# Fitting an antibody to a Priestia helix-turn-helix protein

A tryptophan, set in a helix beside a glutamate and a turn away from a histidine, is the landmark of this site. It belongs to a helix-turn-helix domain-containing protein from Priestia, and the binder is an antibody Fv. All structures and binding effects here are predicted computationally, not measured.

Target sequence: MTFEQMLKDALEEALAPIKRDIEELKSASSLSKYGPVLTVTELMDFLKIGRTKATELVSRPDFPVIRACGIKVPTHLLMEWIEQNTEWVQHNTKYFNQAVM

Starting design: VH: EVKLVESGGGLVKPGGSLKLSCAASGFTLSDYSMSWVRQTADKRLEWVASIDPGDFILYSGSVKGRFTISRDIARNILYLQMSSLRSEDTAMYYCARSHIRYRYFEYWGQGTLVTVSA VL: DVVVTQTPLSLPVSLGDQASISCRSSQSVKGIFGTNFLEWYLQKPGQSPKLLIYKASDRLSGVPDRFSGSGSGTDFTLKISRVEAEDLGVYYCFQRLQGSYTFGGGTKLEIK

In silico complex, binder last:
């Protein structure tokens, strides 16, 4: 293990609060709790957002929804969306709001 | 057919302002993340700014506070308002549409040249 | 900001040779769920860049299978197993981690 690895570990430590918050999201919301798709109410619980933000989010054409029998959100596509939109998650969910202040 | 056409480039003095336009056709602009990407004479590419369907906006550090990305949804036009221009802002400016799911730059325009020179 | 370094800057090859281009990021481009937000573009003279590979290793539909991307975290490689004339141009890697997007400096693939 080298000095360069120690520097990489320090950078990972700086990101640790974000990783911890994501692990808490996975733990607190457990994928088994919701199954392979989410309702809007389950999305609200999973992301810790209110109905207004959830309604805005599922109305976006780039947000992964199925509209055949109401609005459903495939869980695996939601995870991909979260990774691509970490700053949105940071600004719009309770997981990160205190850190931004 | 997806088409992006940039315009509004030109010669401007340092400290000046310029507004670029990107006319989109073949798709609804507000359904996609849209970006400005610039290429300098040495062929280096730089991402400049992006706006998503929810109006969430990101800027590169090199332009934040000086440039404003916006769009006119009714006319299907993306804009880049540039202020406090510097010589290092000299580049070919491209408009790009991201893939709706994976966000890579799927379609690009032909570019519009901005030259900042005393 | 994340700095992305490509090597080499110029890569002269003979047709039919294998080509290998390296991309190193100053910070990990691996998302929290493991996706590598790394893309490869090819720009031919007089054209805008075109995507070849996204998520480090996923080829865009229509890109020949002689192109392959690999790597994770900070170190990435684009390989072209048998270079053809249509493959010549400038290759760019691009990292797309939320809030910071950076291109590499480019690698010119050219005939010896």

Binder residues carry H: for the heavy chain or L: for the light chain, while target residues have no prefix. Numbering is sequential along each chain. Each variant is made from, and compared with, the incumbent, the best design so far.

## 1. H:D52G

In CDR-H2, H:D52 forms a salt bridge with R60. When introduced into this binder, H:D52G has essentially no predicted effect on binding, so the starting design stays.

Glycine loses the bridge, but the binder shifts: H:P53 moves from D62 to R60, and L:Y101 hydrogen-bonds to E87. These contacts may compensate.

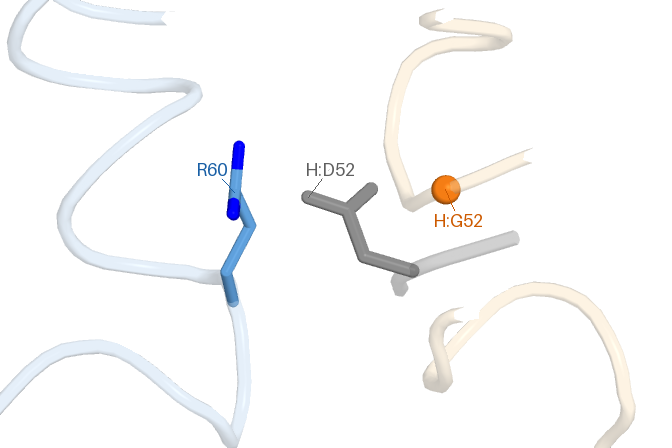
H:D52G beside R60, with the old side chain gray, the new residue orange and the target blue. In every panel, a dashed line is a polar contact in that particular model; a bond that most other predictions lack is treated as absent in the text.

## 2. L:F33H

In CDR-L1, L:F33 lies against M79, I82 and E83, and its backbone hydrogen-bonds to E83. The predicted verdict on L:F33H is an equivalent binder, and it is not kept.

Histidine preserves everything except the I82 contact, suggesting that another flat ring can serve here.

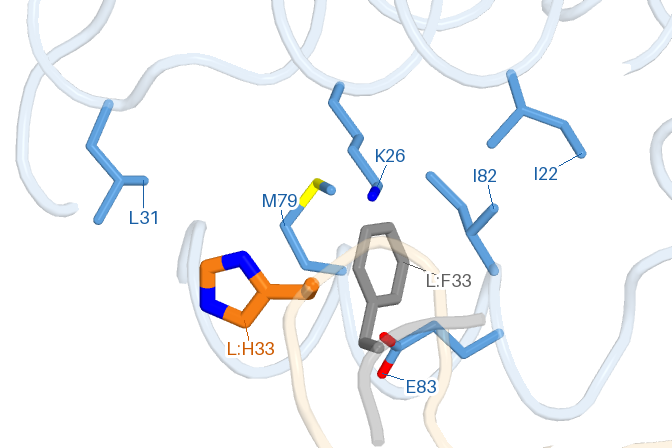
L:F33H with M79, I82 and E83.

## 3. H:D52Q and L:Q98R

H:D52 pairs with R60, while L:Q98 in CDR-L3 rests along N85, T86 and E87. This variant's predicted affinity is maintained, and the incumbent stands.

H:Q52 hydrogen-bonds to R60, and L:R98 only grazes E87. The binder shifts and gains the same contacts as in variant 1, perhaps offsetting the losses.

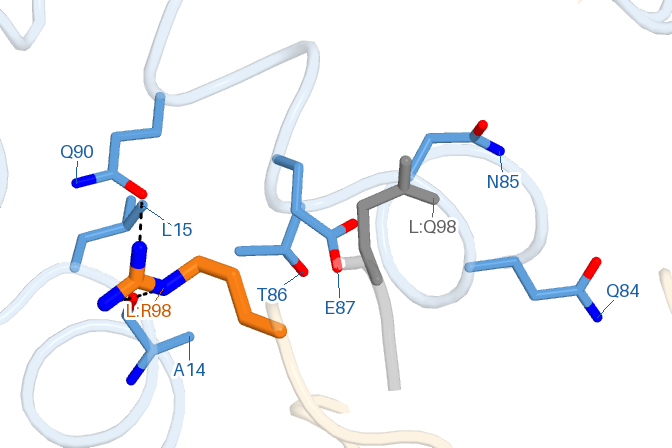
L:Q98R near N85, T86 and E87.

## 4. H:R103N and L:G99F

In CDR-H3, H:R103 bridges to D62 but sits near the similarly positive R60. L:G99 in CDR-L3 brushes E87. With both replacements, the binder is expected to bind about as tightly, and neither is kept.

H:N103 hydrogen-bonds to Q84, and L:F99 meets E87 and Q90. Removing an attraction and a repulsion together may roughly cancel out.

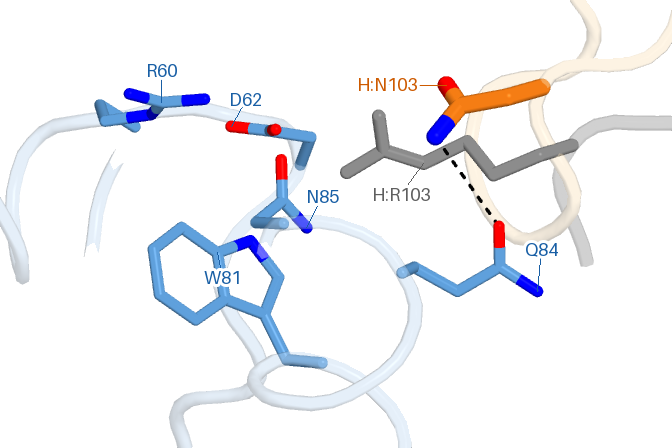
H:R103N with R60, D62 and Q84.

## 5. H:G54E, L:G31Y and L:G99H

These glycines, in CDR-H2, CDR-L1 and CDR-L3, lightly touch R60, E83 and E87 respectively. Introduced together, the replacements are predicted to impair binding severely and are dropped.

No reliable bound arrangement emerges, so contacts cannot explain the result. Any of these positions might need glycine's small size or backbone freedom.

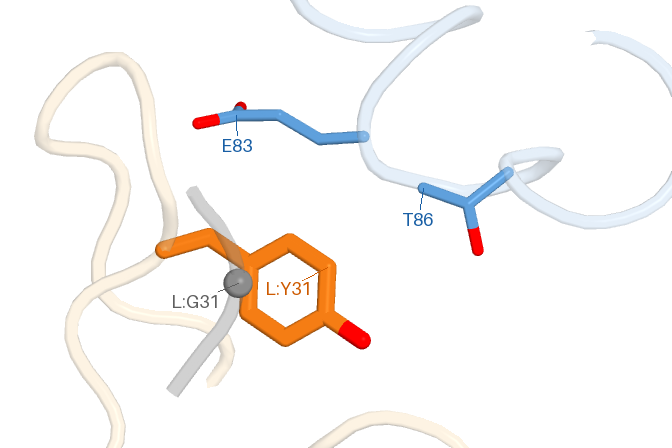
L:G31Y near E83 and T86.

## 6. H:I100P, H:R101L and L:F33V

In CDR-H3, H:I100 contacts P61 and D62, while H:R101 touches L77 and bridges to E80. L:F33 covers M79, I82 and E83. The computed verdict is an impaired binder, so the incumbent stays.

In a shifted pose, H:P100 retains D62, H:L101 meets P64 and L77, and L:V33 retains only M79. L:G34 and L:T35 lose their hydrogen bonds to E83, though L:T35 finds E80. The loosened hold on E83 plausibly contributes.

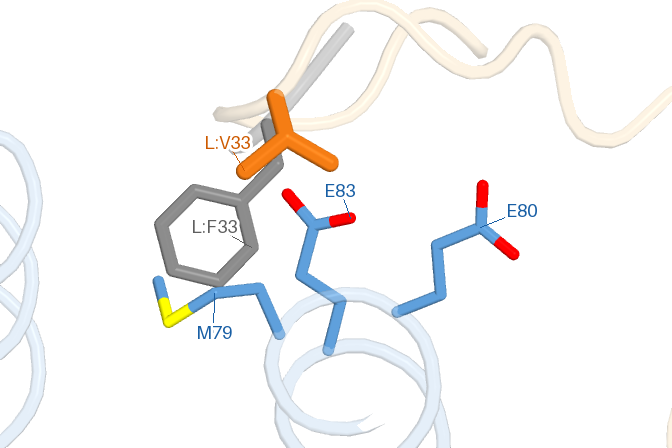
L:F33V with M79, E80 and E83, the old binder overlaid on the new pose.

## 7. H:P53N, H:L58R and L:K55H

In CDR-H2, H:P53 rests on D62 and H:L58 on E87. L:K55 in CDR-L2 has no stable partner. The variant's modelled affinity is about unchanged, and it is set aside.

H:N53 hydrogen-bonds to R60 and D62, H:R58 adds a salt bridge to E87, and L:H55 bonds to Q84. Polar groups must shed water to pair up, which may consume the gain.

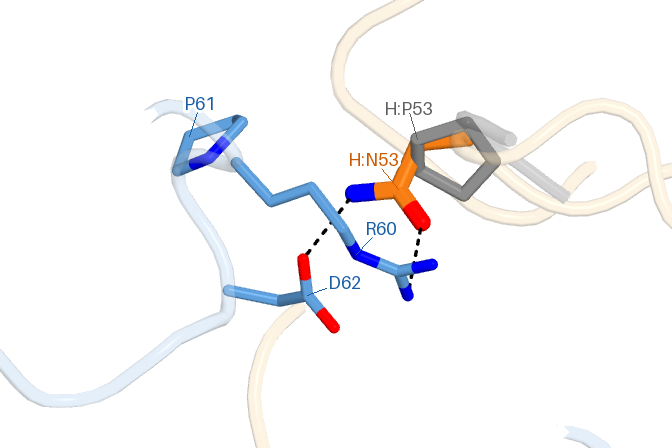
H:P53N with R60, P61 and D62, the old binder overlaid on the new pose.

## 8. H:G54S and L:I32N

H:G54 skims R60, and L:I32 in CDR-L1 skims I22 and E83. With these replacements, binding is expected to be about as tight, leaving the incumbent in place.

H:S54 hydrogen-bonds to R60, and the L:N32 backbone to E83. However, the L:G34 and L:T35 backbones release E83, and L:F33 leaves I82. It looks like an even trade.

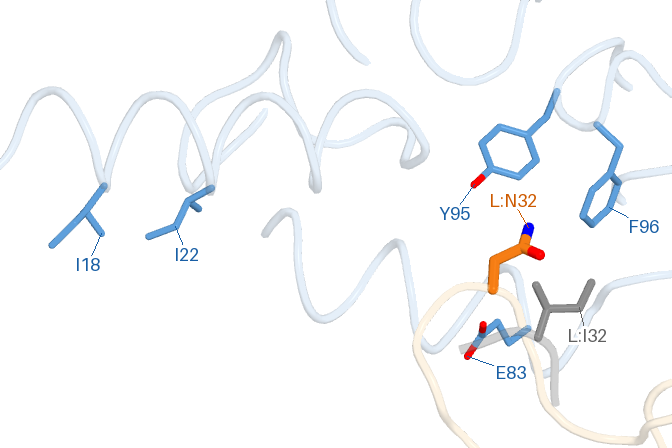
L:I32N with I22, E83, Y95 and F96.

## 9. H:Y102S and L:F37N

H:Y102 in CDR-H3 hardly reaches E80 and Q84, while L:F37 in CDR-L1 leans on E83 and Q84. Together, the replacements are predicted to improve binding, and this variant becomes the incumbent.

H:S102 only grazes Q84, but L:N37 and L:R96 now hydrogen-bond to it. L:I32 gains contact with F96, and L:F33 with S27. Removing bulky rings may let the loops settle, though neither replacement can be credited alone.

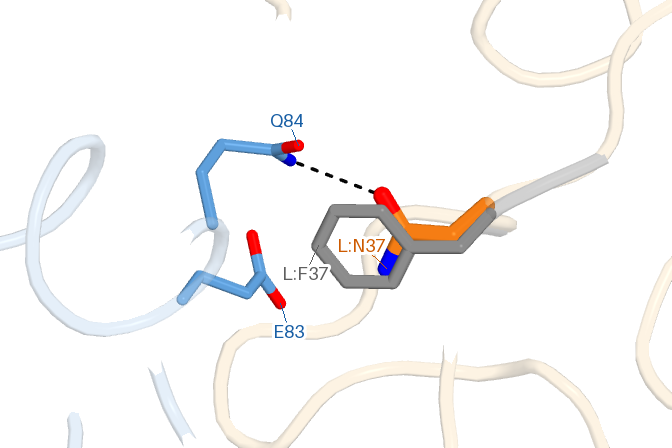
L:F37N with E83 and Q84, the old binder overlaid on the new pose.

## 10. H:R103S and L:G99D

H:R103 now lies against Q84 and hydrogen-bonds to its backbone and to N85. The L:G99 backbone bonds to E87. The predicted verdict is a weaker binder, and the pair is discarded.

H:S103 engages Q84 but not N85, L:R96 loses Q84, and L:Y101 loses E87. L:D99 keeps its backbone bond but brings negative charge against E87, a likely penalty.

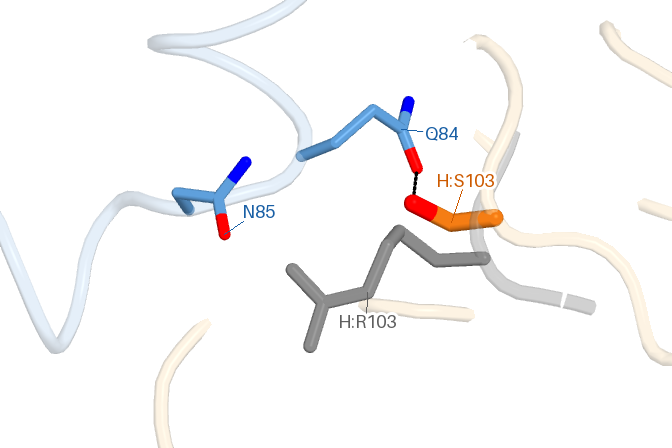
H:R103S with Q84 and N85.

## 11. H:R103L, L:I32E and L:N37L

H:R103 engages Q84 and N85, L:I32 touches F96 and bonds through its backbone to E83, and L:N37 bonds to Q84. The variant's predicted affinity increases, and all three replacements carry forward.

H:L103 settles against Q84, L:L37 against E83 and Q84, and H:R101 against P64. L:E32 lies against Y95 and hydrogen-bonds to it. These gains apparently outweigh the lost bonds to Q84 and L:Y101's lost hold on E87. Even polar target residues offer carbon surface for leucine to cover.

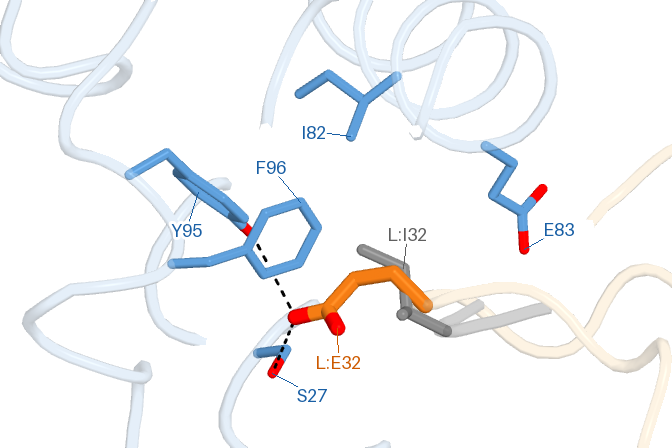
L:I32E with E83, Y95 and F96.

## 12. L:K30L

L:K30 in CDR-L1 makes no lasting target contact. With L:K30L, the binder is expected to bind more tightly, and it becomes the incumbent.

Leucine has no stable partner either, so the effect seems indirect. L:Q98 gains contact with N85 and hydrogen bonds to the T86 and E87 backbone, while L:L37 eases off Q84. The contacts do not reveal how leucine causes this.

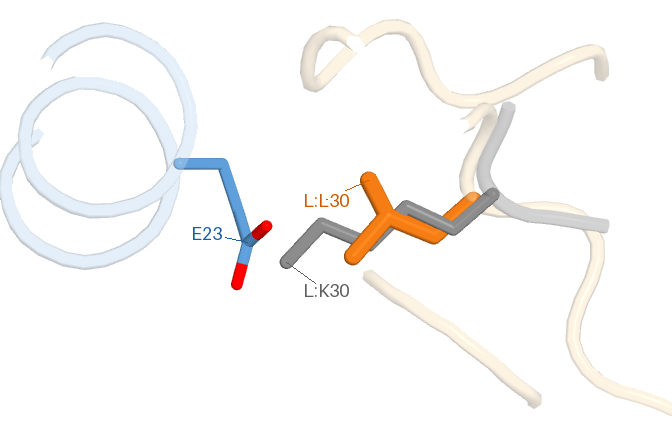
L:K30L with E23, the old binder overlaid on the new pose.

## 13. H:L103R, L:L37K and L:Q98G

H:L103 rests on Q84, and L:L37 brushes E83 and Q84. L:Q98 contacts N85 and E87 and hydrogen-bonds to the backbone of T86, E87 and W88. Introducing these replacements is predicted to impair binding greatly, so the incumbent holds.

H:R103 regains D62 and N85 but approaches R60, and L:K37 bonds to the E83 backbone. L:G98 offers only a backbone bond to E87, while H:R101 loses D62, P64 and Q84. Losing the glutamine's network is a plausible cause, though not isolated.

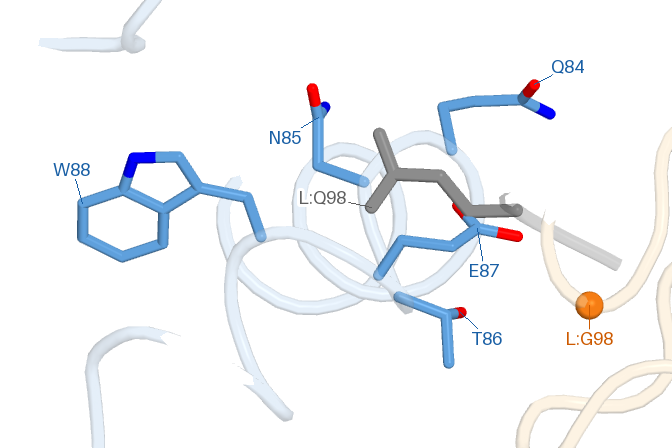
L:Q98G with N85, T86, E87 and W88.

## 14. H:R101Y, H:S102Y and L:Q98R

H:R101 touches P64, hydrogen-bonds to the D62 backbone, and bonds through its own backbone to Q84. H:S102 grazes Q84, and L:Q98 holds the stretch from N85 to W88. The modelled verdict is an impaired binder, and nothing is kept.

H:Y101 merely rests on D62, H:Y102 and L:R98 scarcely reach the target, and L:K55 loses a salt bridge to E80. L:Q98R was tolerated in variant 3, perhaps because the glutamine had not yet formed its hydrogen bonds.

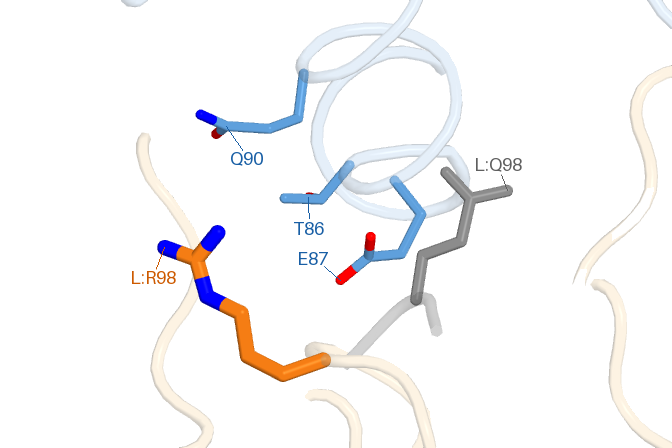
L:Q98R with T86, E87 and Q90, the old binder overlaid on the new pose.

## 15. H:F56N

H:F56 in CDR-H2 nestles against E87, H91 and the landmark tryptophan, W88. The H:F56N variant's predicted affinity falls sharply, so phenylalanine stays.

Asparagine reaches only W88, and the bonds from H:R101 to the D62 backbone and from L:Q98 to the W88 backbone disappear. A small amide probably cannot cover this aromatic patch.

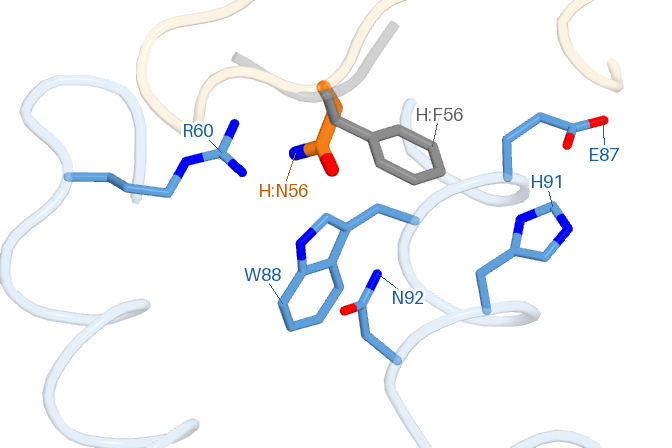
H:F56N with E87, W88 and H91.

## 16. H:L103T

H:L103 lies against Q84. With H:L103T, the binder is expected to bind less tightly, and leucine is retained.

Threonine still touches Q84, but L:Q98 loses its bond to the W88 backbone. The shorter, more polar side chain may fill the space less well.

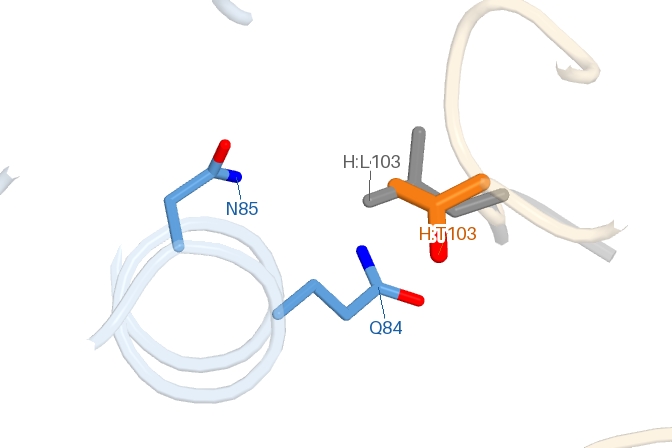
H:L103T with Q84 and N85.

## 17. L:K55L

L:K55 forms a salt bridge with E80 in the incumbent. When introduced here, L:K55L is predicted to weaken binding drastically and is rejected.

No dependable pose results, so blaming the missing bridge is an inference. Histidine was tolerated in variant 7, but lysine was then unpaired, and histidine could still hydrogen-bond.

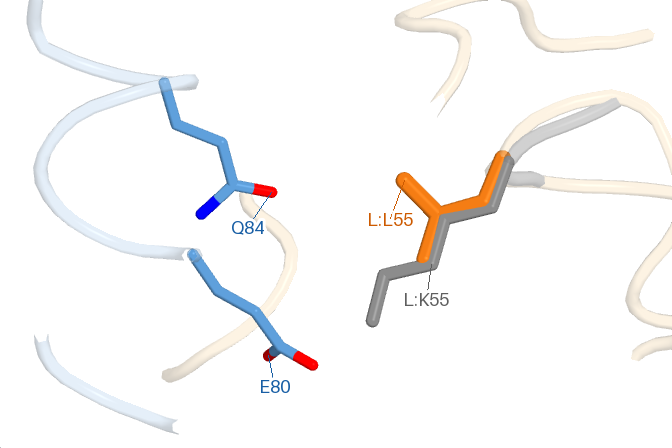
L:K55L with E80 and Q84, the variant overlaid on the earlier design's pose.

## 18. L:F33M

L:F33 now contacts target residues L31, M79, I82 and E83. The predicted verdict on L:F33M is a much weaker binder, and the incumbent remains.

Methionine keeps M79 and E83 but misses L31 and I82. L:E32 trades its packing against Y95 for a backbone bond to E83, H:R101 releases Q84, and L:K55 releases E80. Given histidine's earlier tolerance, ring shape may matter more than hydrophobicity alone.

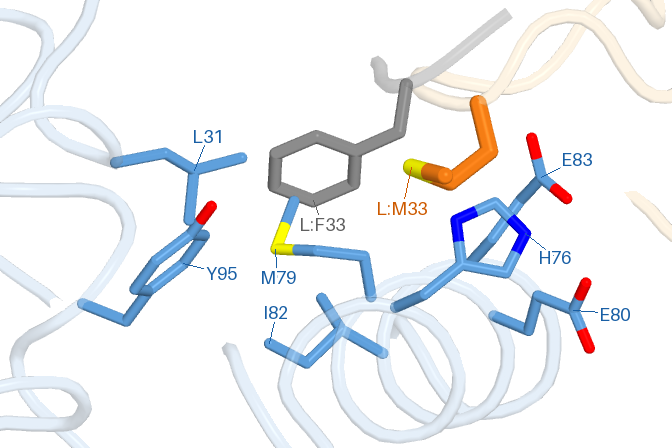
L:F33M with target residues L31, M79, I82 and E83.

## What this target wants

The best design is variant 12, predicted to bind far better than the start. It carries H:Y102S, H:R103L, L:K30L, L:I32E and L:F37L.

Final design: VH: EVKLVESGGGLVKPGGSLKLSCAASGFTLSDYSMSWVRQTADKRLEWVASIDPGDFILYSGSVKGRFTISRDIARNILYLQMSSLRSEDTAMYYCARSHIRSLYFEYWGQGTLVTVSA VL: DVVVTQTPLSLPVSLGDQASISCRSSQSVLGEFGTNLLEWYLQKPGQSPKLLIYKASDRLSGVPDRFSGSGSGTDFTLKISRVEAEDLGVYYCFQRLQGSYTFGGGTKLEIK

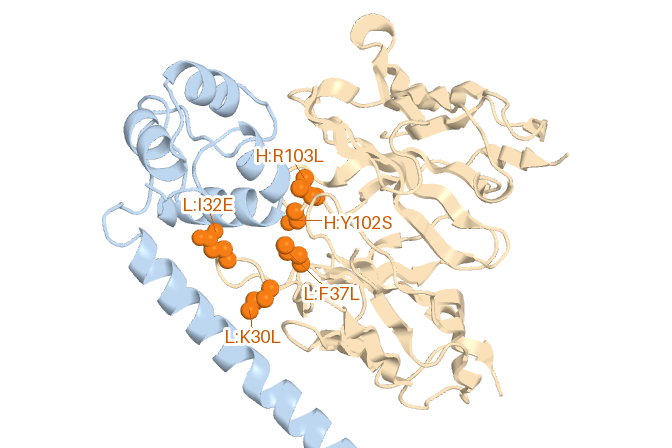
The final complex, with the target pale blue, the binder pale orange and side chains that differ from the start as orange spheres.

The predictions favor aromatic rings at H:56, against W88 and H91, and at L:33, against the patch around M79 and I82. They also favor lysine at L:55 opposite E80, leucine at H:103 against Q84 and, apparently indirectly, leucine at L:30. Single replacements support each preference.

Combined replacements give less direct support for L:Q98 and H:R101 bonding to the target backbone, L:E32 beside Y95, and a small residue at H:102. The hold of L:G34 and L:T35 on E83 also seems worth preserving.

The predictions argue against removing either aromatic anchor or making L:55 nonpolar and, more tentatively, against placing an acid beside E87 or enlarging several loop glycines at once. Extra polar contacts around R60 bring no evident predicted gain.